# Substitutions at the interface of a nanobody and a bacterial pleckstrin homology domain protein

The target was a bacterial pleckstrin homology domain-containing protein from Cyanobacteriota.

Target sequence: MTILYEDEYIICDDDALTILYYYFPFGDKRIPYKNIAKIDQQEMTWLSGKTRIWGGSFEYWLNLDIKRPWKDKLIIIDEGELTKPVITPDDPEQVYQILVNKTSS

Starting nanobody sequence: EVQLVESGGGVVQPGGSLRLSCAASGFTGSIPVMYWYRQAAGIERELIASIDFGGKSHYVDSVKGRFTISRDNSENTMYLQMNSLRAEDTGLYYCAAEIIEGNYMGEYWGQGTLVTVSS

Structure prediction before any mutation:
């Protein structure tokens, strides 16, 4: 297992994206790249008003990130499920590039 | 009804110290993250420190080494120890929290407590 990127809240290895502190309080979510249908990068302001609901009707879910208020970019992961994970890596450009490379043929 | 109540503000000379408190009540859920913001007159509100439920913290550079955020999860209370205060630290200090109740996570704000640093 080779680590391609790691910060305090996410890990990209050669097979999967792992989102740390996704399920409150300590649950991680591992997403094999083969399960990712779509990746979208947006400005943080895209979140205003709609993405703070957690649970069954919630379309977007954010993991824990104590630095998120100081960040400008987010990445949305679509696995074809009802809820899409949203992450805010310390280096969003590097993570986006890894995800695109790993999810294209 | 969720309430965040700040206390501990006041007037202090440069180089002095203050300890702010923020007590959260009126909910049955959990508090993943708490924050301190400050606002000087005529300036937009600035995030200065954050702390998660496990005690991990992050600070804006202008207060790092001088301010310490902490929390007591048994009392749902957060603190800000402010040391080596400067005139630039003058402002209204707000607490904020992300609070989970059932299937919802909401962001809540206190009313603010005033800190004045002057000789």
């Amino acid at each position: 297992m080779t680590i391609l990127y790691e910060d305090e809240y996410i890990i990209c290895d050669d097979d999967a994206l792992t989102i740390l502190y996704y399920y409150f309080p300590f649950g991680d979510k591992r997403i094999p790249y083969k399960n990712i249908a779509k990746i979208d990068q947006q400005e943080m302001t895209w979140l205003s008003g709609k993405t703070r609901i957690w649970g069954g009707s919630f379309e977007y879910w954010l993991n824990l990130d104590i630095k998120r208020p100081w960040k400008d970019k987010l990445i949305i992961i679509d696995e074809g499920e009802l809820t899409k994970p949203v992450i805010t890596p310390d280096d969003p450009e590097q993570v986006y590039q890894i995800l695109v490379n790993k999810t294209s043929s | 009804e969720v309430q965040l109540v700040e206390s501990g503000g006041g007037v202090v000379q440069p180089g002095g110290s203050l300890r702010l408190s923020c007590a959260a009540s009126g909910f049955t859920g959990s508090i993943p993250v708490m924050y301190w913001y400050r606002q000087a007159a005529g300036i937009e509100r600035e995030l200065i420190a954050s702390i998660d439920f496990g005690g991990k913290s992050h600070y804006v550079d202008s207060v790092k080494g001088r301010f310490t955020i902490s929390r007591d999860n048994s009392e749902n209370t957060m603190y800000l120890q402010m040391n080596s205060l400067r005139a630039e630290d003058t402002g209204l200090y707000y607490c904020a929290a992300e609070i989970i109740e059932g299937n919802y996570m909401g962001e809540y704000w206190g009313q603010g407590t005033l800190v004045t640093v002057s000789s």

All structures and binding outcomes below were computed predictions, and none was checked by experiment.

## CDR1 and CDR2 near target Phe24, Ile66 and Pro69

Step 1. V33Y (numbered sequentially along the chain), applied to the starting nanobody, yielded a much looser predicted binder. Val33 in CDR1 had rested against target Ile66, whereas the tyrosine variant could not be placed reliably on the target. A small aliphatic side chain suits an isoleucine partner, and the site probably lacked room for a phenol ring. The starting design remained the reference, the best design so far and the basis for the next substitution.

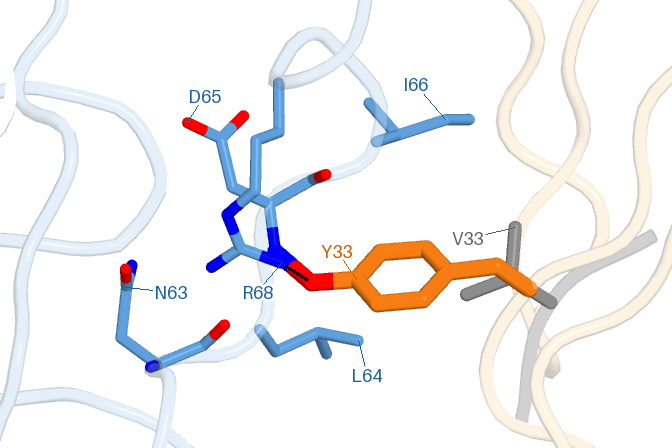
V33Y beside target Leu64, Asp65, Ile66 and Arg68, with the old side chain in gray, the new one in orange and target residues in blue. Throughout, dashed lines are the polar contacts of just the one model drawn; the text counts only contacts that most of the models share.

Step 2. What D52T did was reduce predicted binding, and it was not kept. Asp52 in CDR2 had lain against target Leu64 and Ile66. Threonine might seem a reasonable match for these nonpolar neighbors, but no dependable binding geometry emerged. The missing carboxylate or the added branch near the backbone may have been responsible.

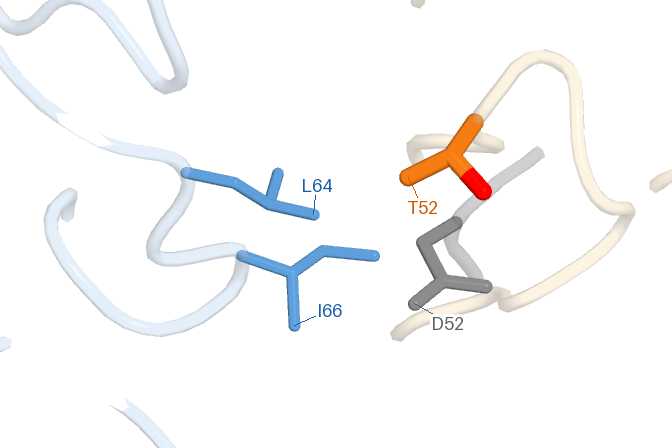
D52T with target Leu64 and Ile66.

Step 3. For the F53R variant, binding was expected to decrease relative to the reference. Phe53 in CDR2 had sat on a hydrophobic patch formed by target Phe24, Pro25, Phe26 and Leu64. The arginine variant's position on the target was uncertain, but a charged, strongly hydrated group would plausibly fit that patch less well than a phenyl ring. The binder retained Phe53.

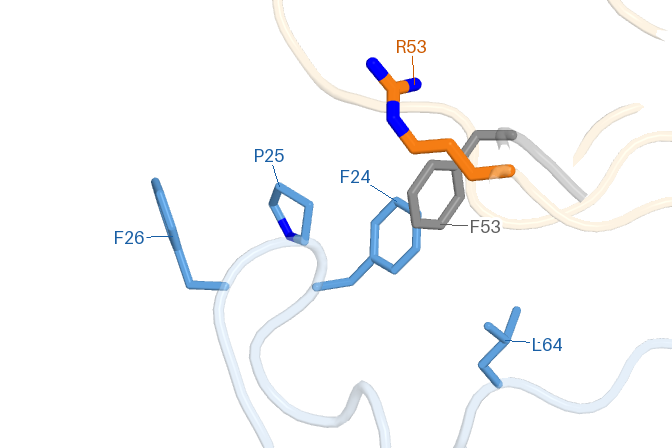
F53R with target Phe24, Pro25, Phe26 and Leu64.

Step 4. With Y35L introduced, the computed affinity held roughly steady. This CDR1 position exchanged its contact with target Pro69 for one with target Ile53. Elsewhere, binder Glu98 also reached target Ile53, binder Val60 met target Trp70, and binder Phe53 traded target Leu64 for Trp54. The gains and losses apparently balanced, and the reference was unchanged.

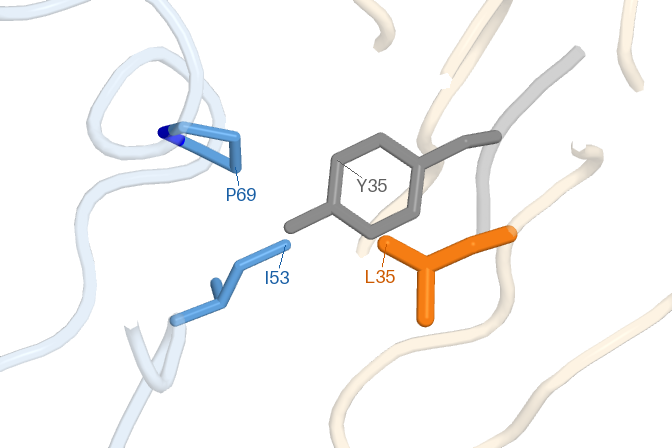
Y35L with target Ile53 and Pro69.

## CDR3 near target Arg52 and Trp54

Step 5. N103P/E107D yielded a tighter predicted binder. Both CDR3 positions were peripheral: Asn103 had only grazed target Trp54, and proline there grazed target Trp54 and Trp61. Binder Glu107 had no consistent partner, while aspartate came just within reach of target Arg52.

The clearer changes lay elsewhere, as binder Glu98 formed a salt bridge with target Arg68 and binder Ile100 settled against target Trp61. Proline restricts the backbone and may have favored a useful loop shape, but neither substitution was tried alone, so the gain could be assigned only to the pair. Both entered the new reference.

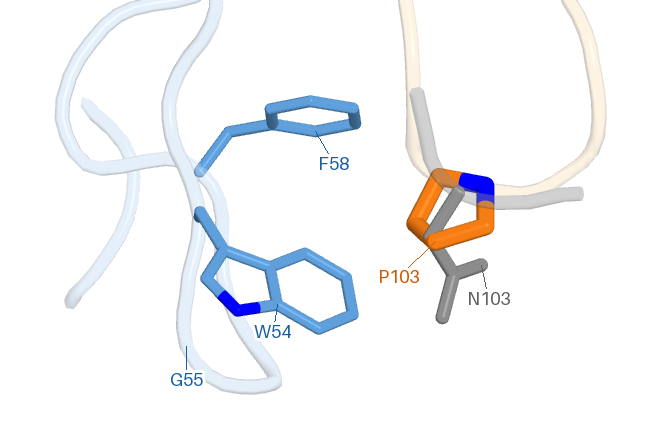
N103P with target Trp54, Gly55 and Phe58.

## CDR2 and CDR1 near target Glu8, Tyr9 and Phe24

Step 6. K56H essentially left modelled binding as it was. Lys56 in CDR2 had made a salt bridge with target Glu8. Histidine, mostly uncharged at neutral pH, lost the bridge but stayed against Glu8 and also met target Ile66. Binder Asp52, Glu98 and Ile100 lost their respective interactions with target Ile66, Arg68 and Trp61. The level outcome suggested that the lysine's salt bridge was not essential, although Lys56 stayed in the reference.

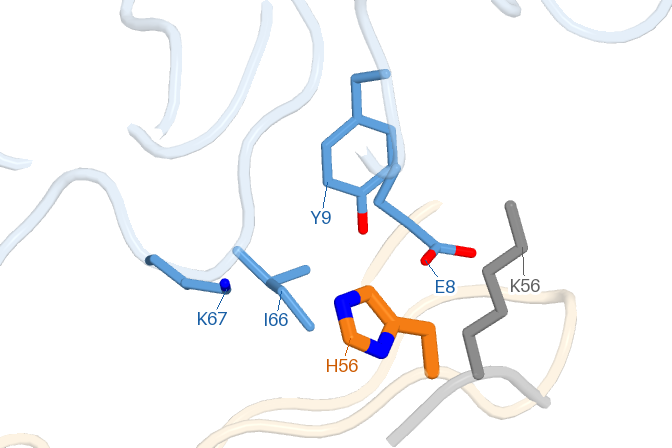
K56H with target Glu8, Tyr9, Ile66 and Lys67.

Step 7. Once P32I was introduced, binding was expected to drop far below that of the reference. Pro32 in CDR1 had leaned on target Phe24, and the isoleucine variant gave no trustworthy model of the complex. Proline offers a compact ring that pairs well with aromatic faces, and it also constrains the loop. Hydrophobicity alone apparently could not replace these properties, and the proline was kept.

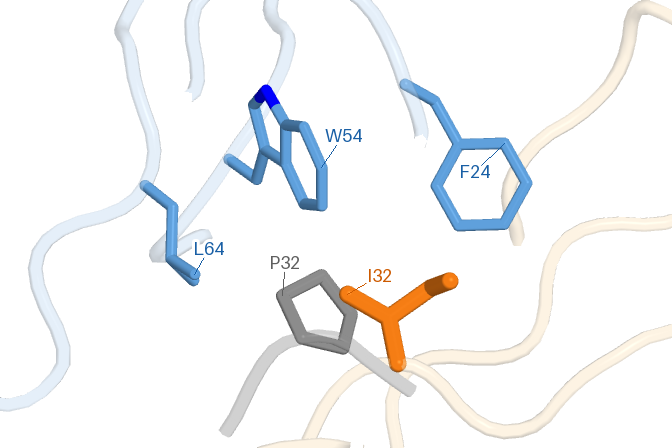
P32I with target Phe24, Trp54 and Leu64.

Step 8. With D52L in place, predicted affinity fell sharply, and the variant was set aside. In the current reference, Asp52 of CDR2 formed a hydrogen bond with target Tyr9 while touching target Ile66. Leucine has a similar branched outline, but its side chain cannot form hydrogen bonds. The variant had no well-defined binding mode, so the loss of this polar link was only a likely explanation.

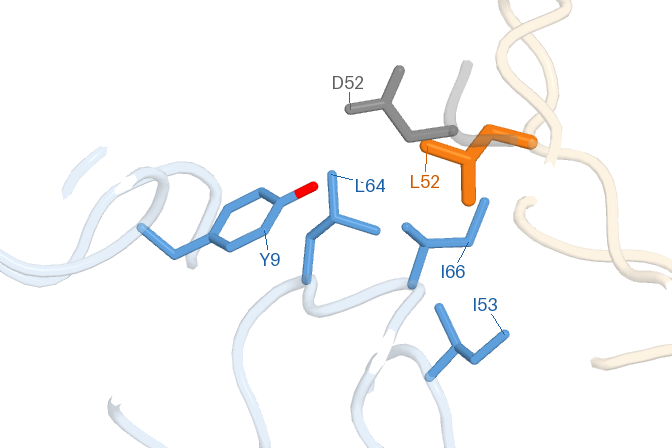
D52L with target Tyr9, Ile53, Leu64 and Ile66.

## CDR3 along the target strand at Trp61 and Leu62

Step 9. M105Q, applied to the reference, gave a nanobody predicted to bind more tightly. Met105 in CDR3 had contacted target Trp61. Glutamine preserved that contact, extended it to target Leu62 and formed a hydrogen bond with the Leu62 backbone. An amide can pair with exposed backbone groups of a strand while offering about the same reach as methionine, which probably explained the gain. M105Q was carried forward.

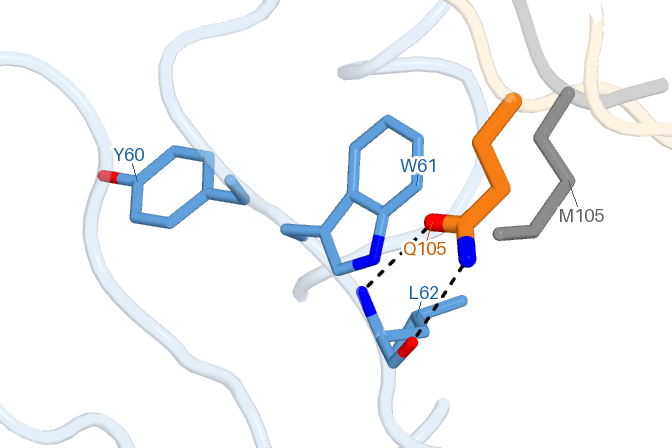
M105Q with target Tyr60, Trp61 and Leu62.

## CDR1 and CDR2 across target Phe24 and the Leu64 to Pro69 segment

Step 10. The effect of F53I was a large reduction in predicted binding. In the reference, Phe53 of CDR2 spanned target Tyr21, Phe24 and Leu64, whereas isoleucine reached only Phe24. Together with F53R, this suggested that the patch favored a broad aromatic ring and that a smaller nonpolar group was insufficient. The substitution was dropped.

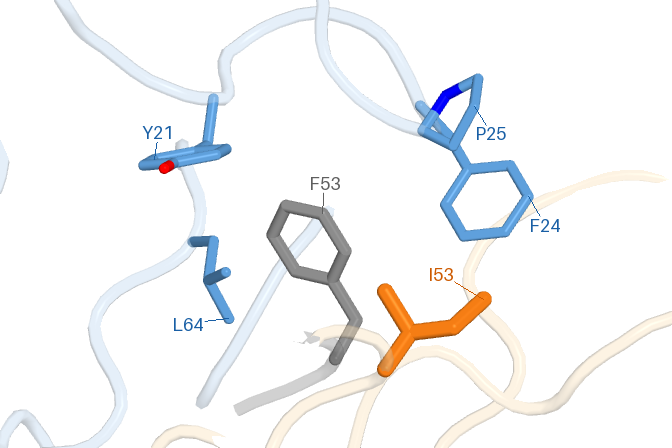
F53I with target Tyr21, Phe24, Pro25 and Leu64.

Step 11. For the D52M variant, binding was expected to decrease greatly, and the reference stood. Binder Asp52 had supplied the hydrogen bond to target Tyr9 and a contact with target Ile66, and with methionine the complex could not be modelled with confidence. Threonine, leucine and methionine had all fared worse than aspartate, pointing to a preference for its short carboxylate despite the nonpolar residues nearby.

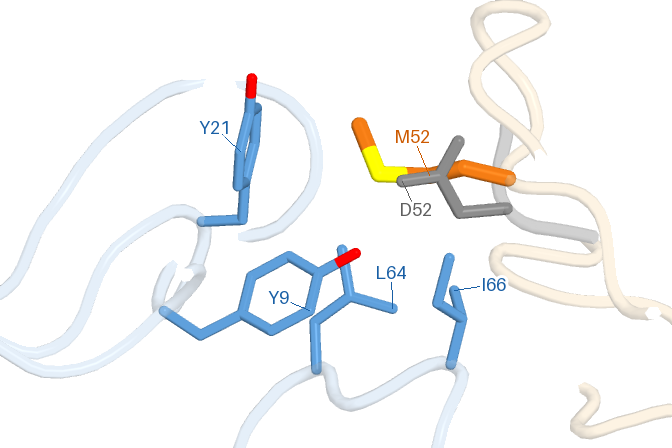
D52M with target Tyr9, Tyr21, Leu64 and Ile66.

Step 12. With Y35W introduced, modelled affinity fell. Tryptophan at this CDR1 position lay against target Pro69, as tyrosine had. However, binder Phe53 lost contact with target Tyr21 and Leu64, and binder His58 parted from target Ile66. Since the smaller leucine had been tolerated, the bulky indole may have shifted CDR2 away from its partners. The binder kept Tyr35.

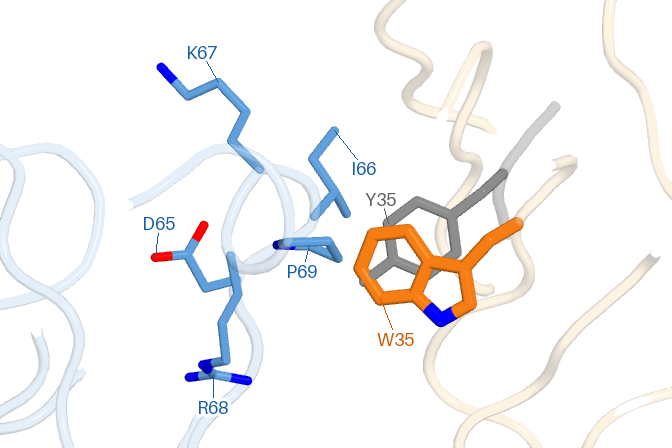
Y35W with the target segment from Asp65 to Pro69.

Step 13. P32L/P103G yielded a far looser binder in the prediction and was not adopted. Leucine in CDR1 kept the proline's contact with target Phe24 and added target Leu64. In CDR3, Pro103 had brushed target Phe58 and Trp61, while glycine brushed only Trp61. CDR2 was also affected: Asp52 lost its hydrogen bond to target Tyr9, and Phe53 and Lys56 lost close contact with target Tyr21 and Glu8, respectively. Removing both prolines may have loosened the loops, but the contributions of the two substitutions could not be separated.

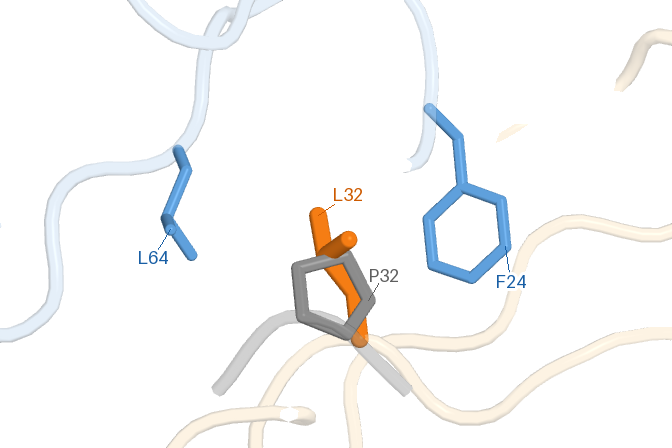
P32L with target Phe24 and Leu64.

Step 14. What S50D did was severely reduce computed binding. Ser50 in CDR2 had sat against target Ile66 and formed a hydrogen bond with its backbone. No credible arrangement of the complex was obtained with aspartate. A carboxylate is larger than a hydroxyl, costly to bury and normally unable to donate a hydrogen bond, any of which could have mattered so close to the target backbone. Serine was retained.

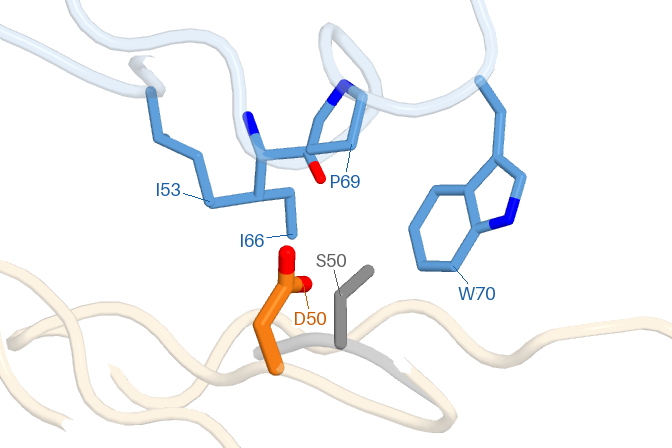
S50D with target Ile53, Ile66, Pro69 and Trp70.

## CDR3 around target Trp61

Step 15. Once Q105V was made, binding was expected to decrease steeply relative to the reference. Valine at this CDR3 position still touched target Trp61, but the contact with target Leu62 and the hydrogen bond to its backbone disappeared. Neither methionine nor valine had formed that bond, supporting the inference that the site rewarded both length and a polar tip. Glutamine stayed.

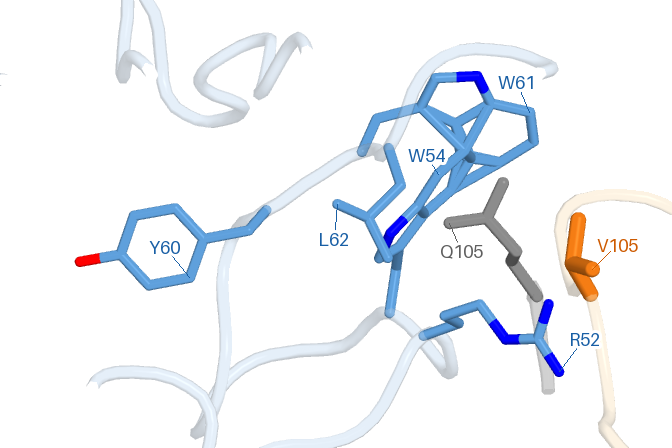
Q105V with target Arg52, Trp54, Tyr60, Trp61 and Leu62.

Step 16. With I100Y introduced, predicted affinity rose. Tyrosine in CDR3 met the same target residues as isoleucine had, Phe24 and Trp61. Elsewhere, framework Val60 of the binder gained contact with target Trp70, and binder His58 lost contact with target Ile66. A broad ring may have fitted the two aromatic partners better, although the contacts alone did not explain the gain. This variant became the reference.

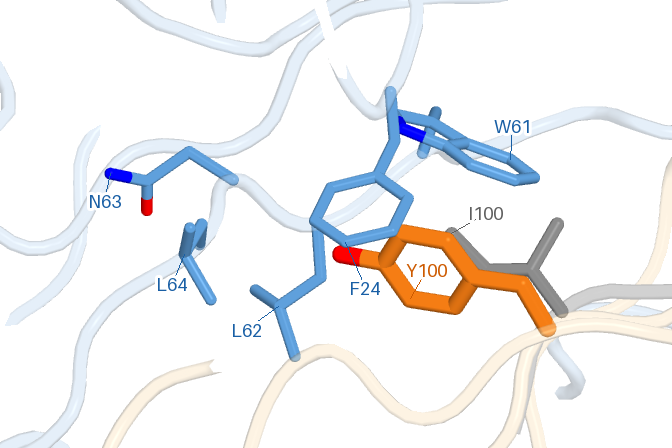
I100Y with target Phe24, Trp61, Leu62, Asn63 and Leu64.

## CDR2 and CDR1 near target Trp70, Glu8 and Phe24

Step 17. H58Y, applied to this reference, yielded a looser predicted binder. His58 in CDR2 had rested against target Lys67 and Trp70. Tyrosine kept Lys67 but exchanged Trp70 for target Ile66, and binder Pro103 lost its contact with target Phe58. The smaller imidazole may have fitted better beside the tryptophan, and histidine was retained.

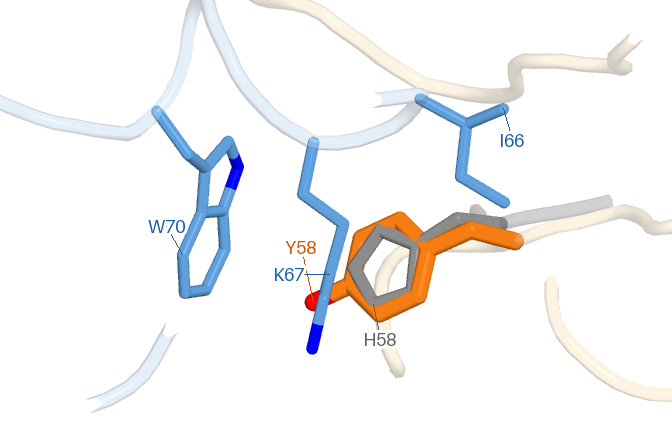
H58Y with target Ile66, Lys67 and Trp70.

Step 18. The net effect of P32A/K56R was to reduce predicted binding greatly. Pro32 in CDR1 had engaged target Phe24 and Leu64, whereas alanine only skimmed target Phe24 and Trp54. Lys56 in CDR2 had contacted target Glu8 and Ile66, with a salt bridge to Glu8. Despite carrying the same charge, arginine instead lay against target Tyr21 and formed a hydrogen bond with it.

Binder His58 regained target Ile66, but binder Val33 and Pro103 lost target Leu64 and Phe58, respectively. The earlier P32I result made the missing proline a plausible cause, though neither substitution was isolated. The pair was not carried forward.

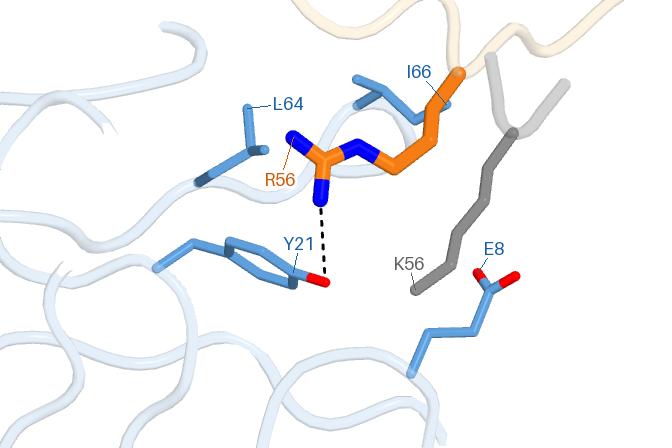
K56R with target Glu8, Tyr21, Leu64 and Ile66.

## The interface as a whole

The best design overall came from step 16 and carried I100Y/N103P/M105Q/E107D. It was predicted to bind far better than the starting nanobody, and its interface was modelled with moderate confidence.

Final sequence: EVQLVESGGGVVQPGGSLRLSCAASGFTGSIPVMYWYRQAAGIERELIASIDFGGKSHYVDSVKGRFTISRDNSENTMYLQMNSLRAEDTGLYYCAAEIYEGPYQGDYWGQGTLVTVSS

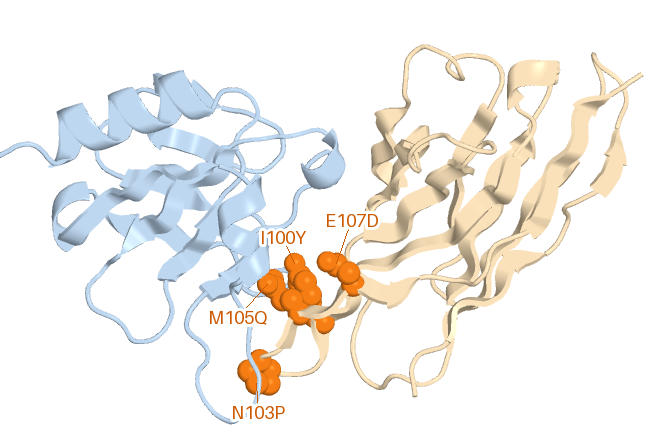
The whole final complex, with the target in pale blue, the binder in pale orange and the side chains that differ from the start as orange spheres.

The predictions favored a binder that covered the target's aromatic and aliphatic surface while placing hydrogen bonds at specific points. Target Phe24 and its neighbors were best served by proline at binder position 32 and aromatic rings at 53 and 100, with Tyr100 also reaching target Trp61. Around target Ile66, the preferred binder residues were small: valine at 33, serine at 50 to bond with the backbone, and aspartate at 52 to bond with target Tyr9.

In CDR3, the predictions favored glutamine at 105 for reaching the backbone of target Leu62, along with Pro103 and Asp107 as a pair. Target Pro69 and Trp70 were covered by binder Tyr35 and His58, together with framework Leu47 and Val60. Leucine at binder position 35 and histidine at 56 were tolerated without benefit.

The models disfavored larger side chains at binder positions 33, 35 and 58, a carboxylate at 50, and a charged or aliphatic replacement for the ring at 53. They also argued against nonpolar side chains at 52 and 105, and against every variant that removed the binder's Pro32.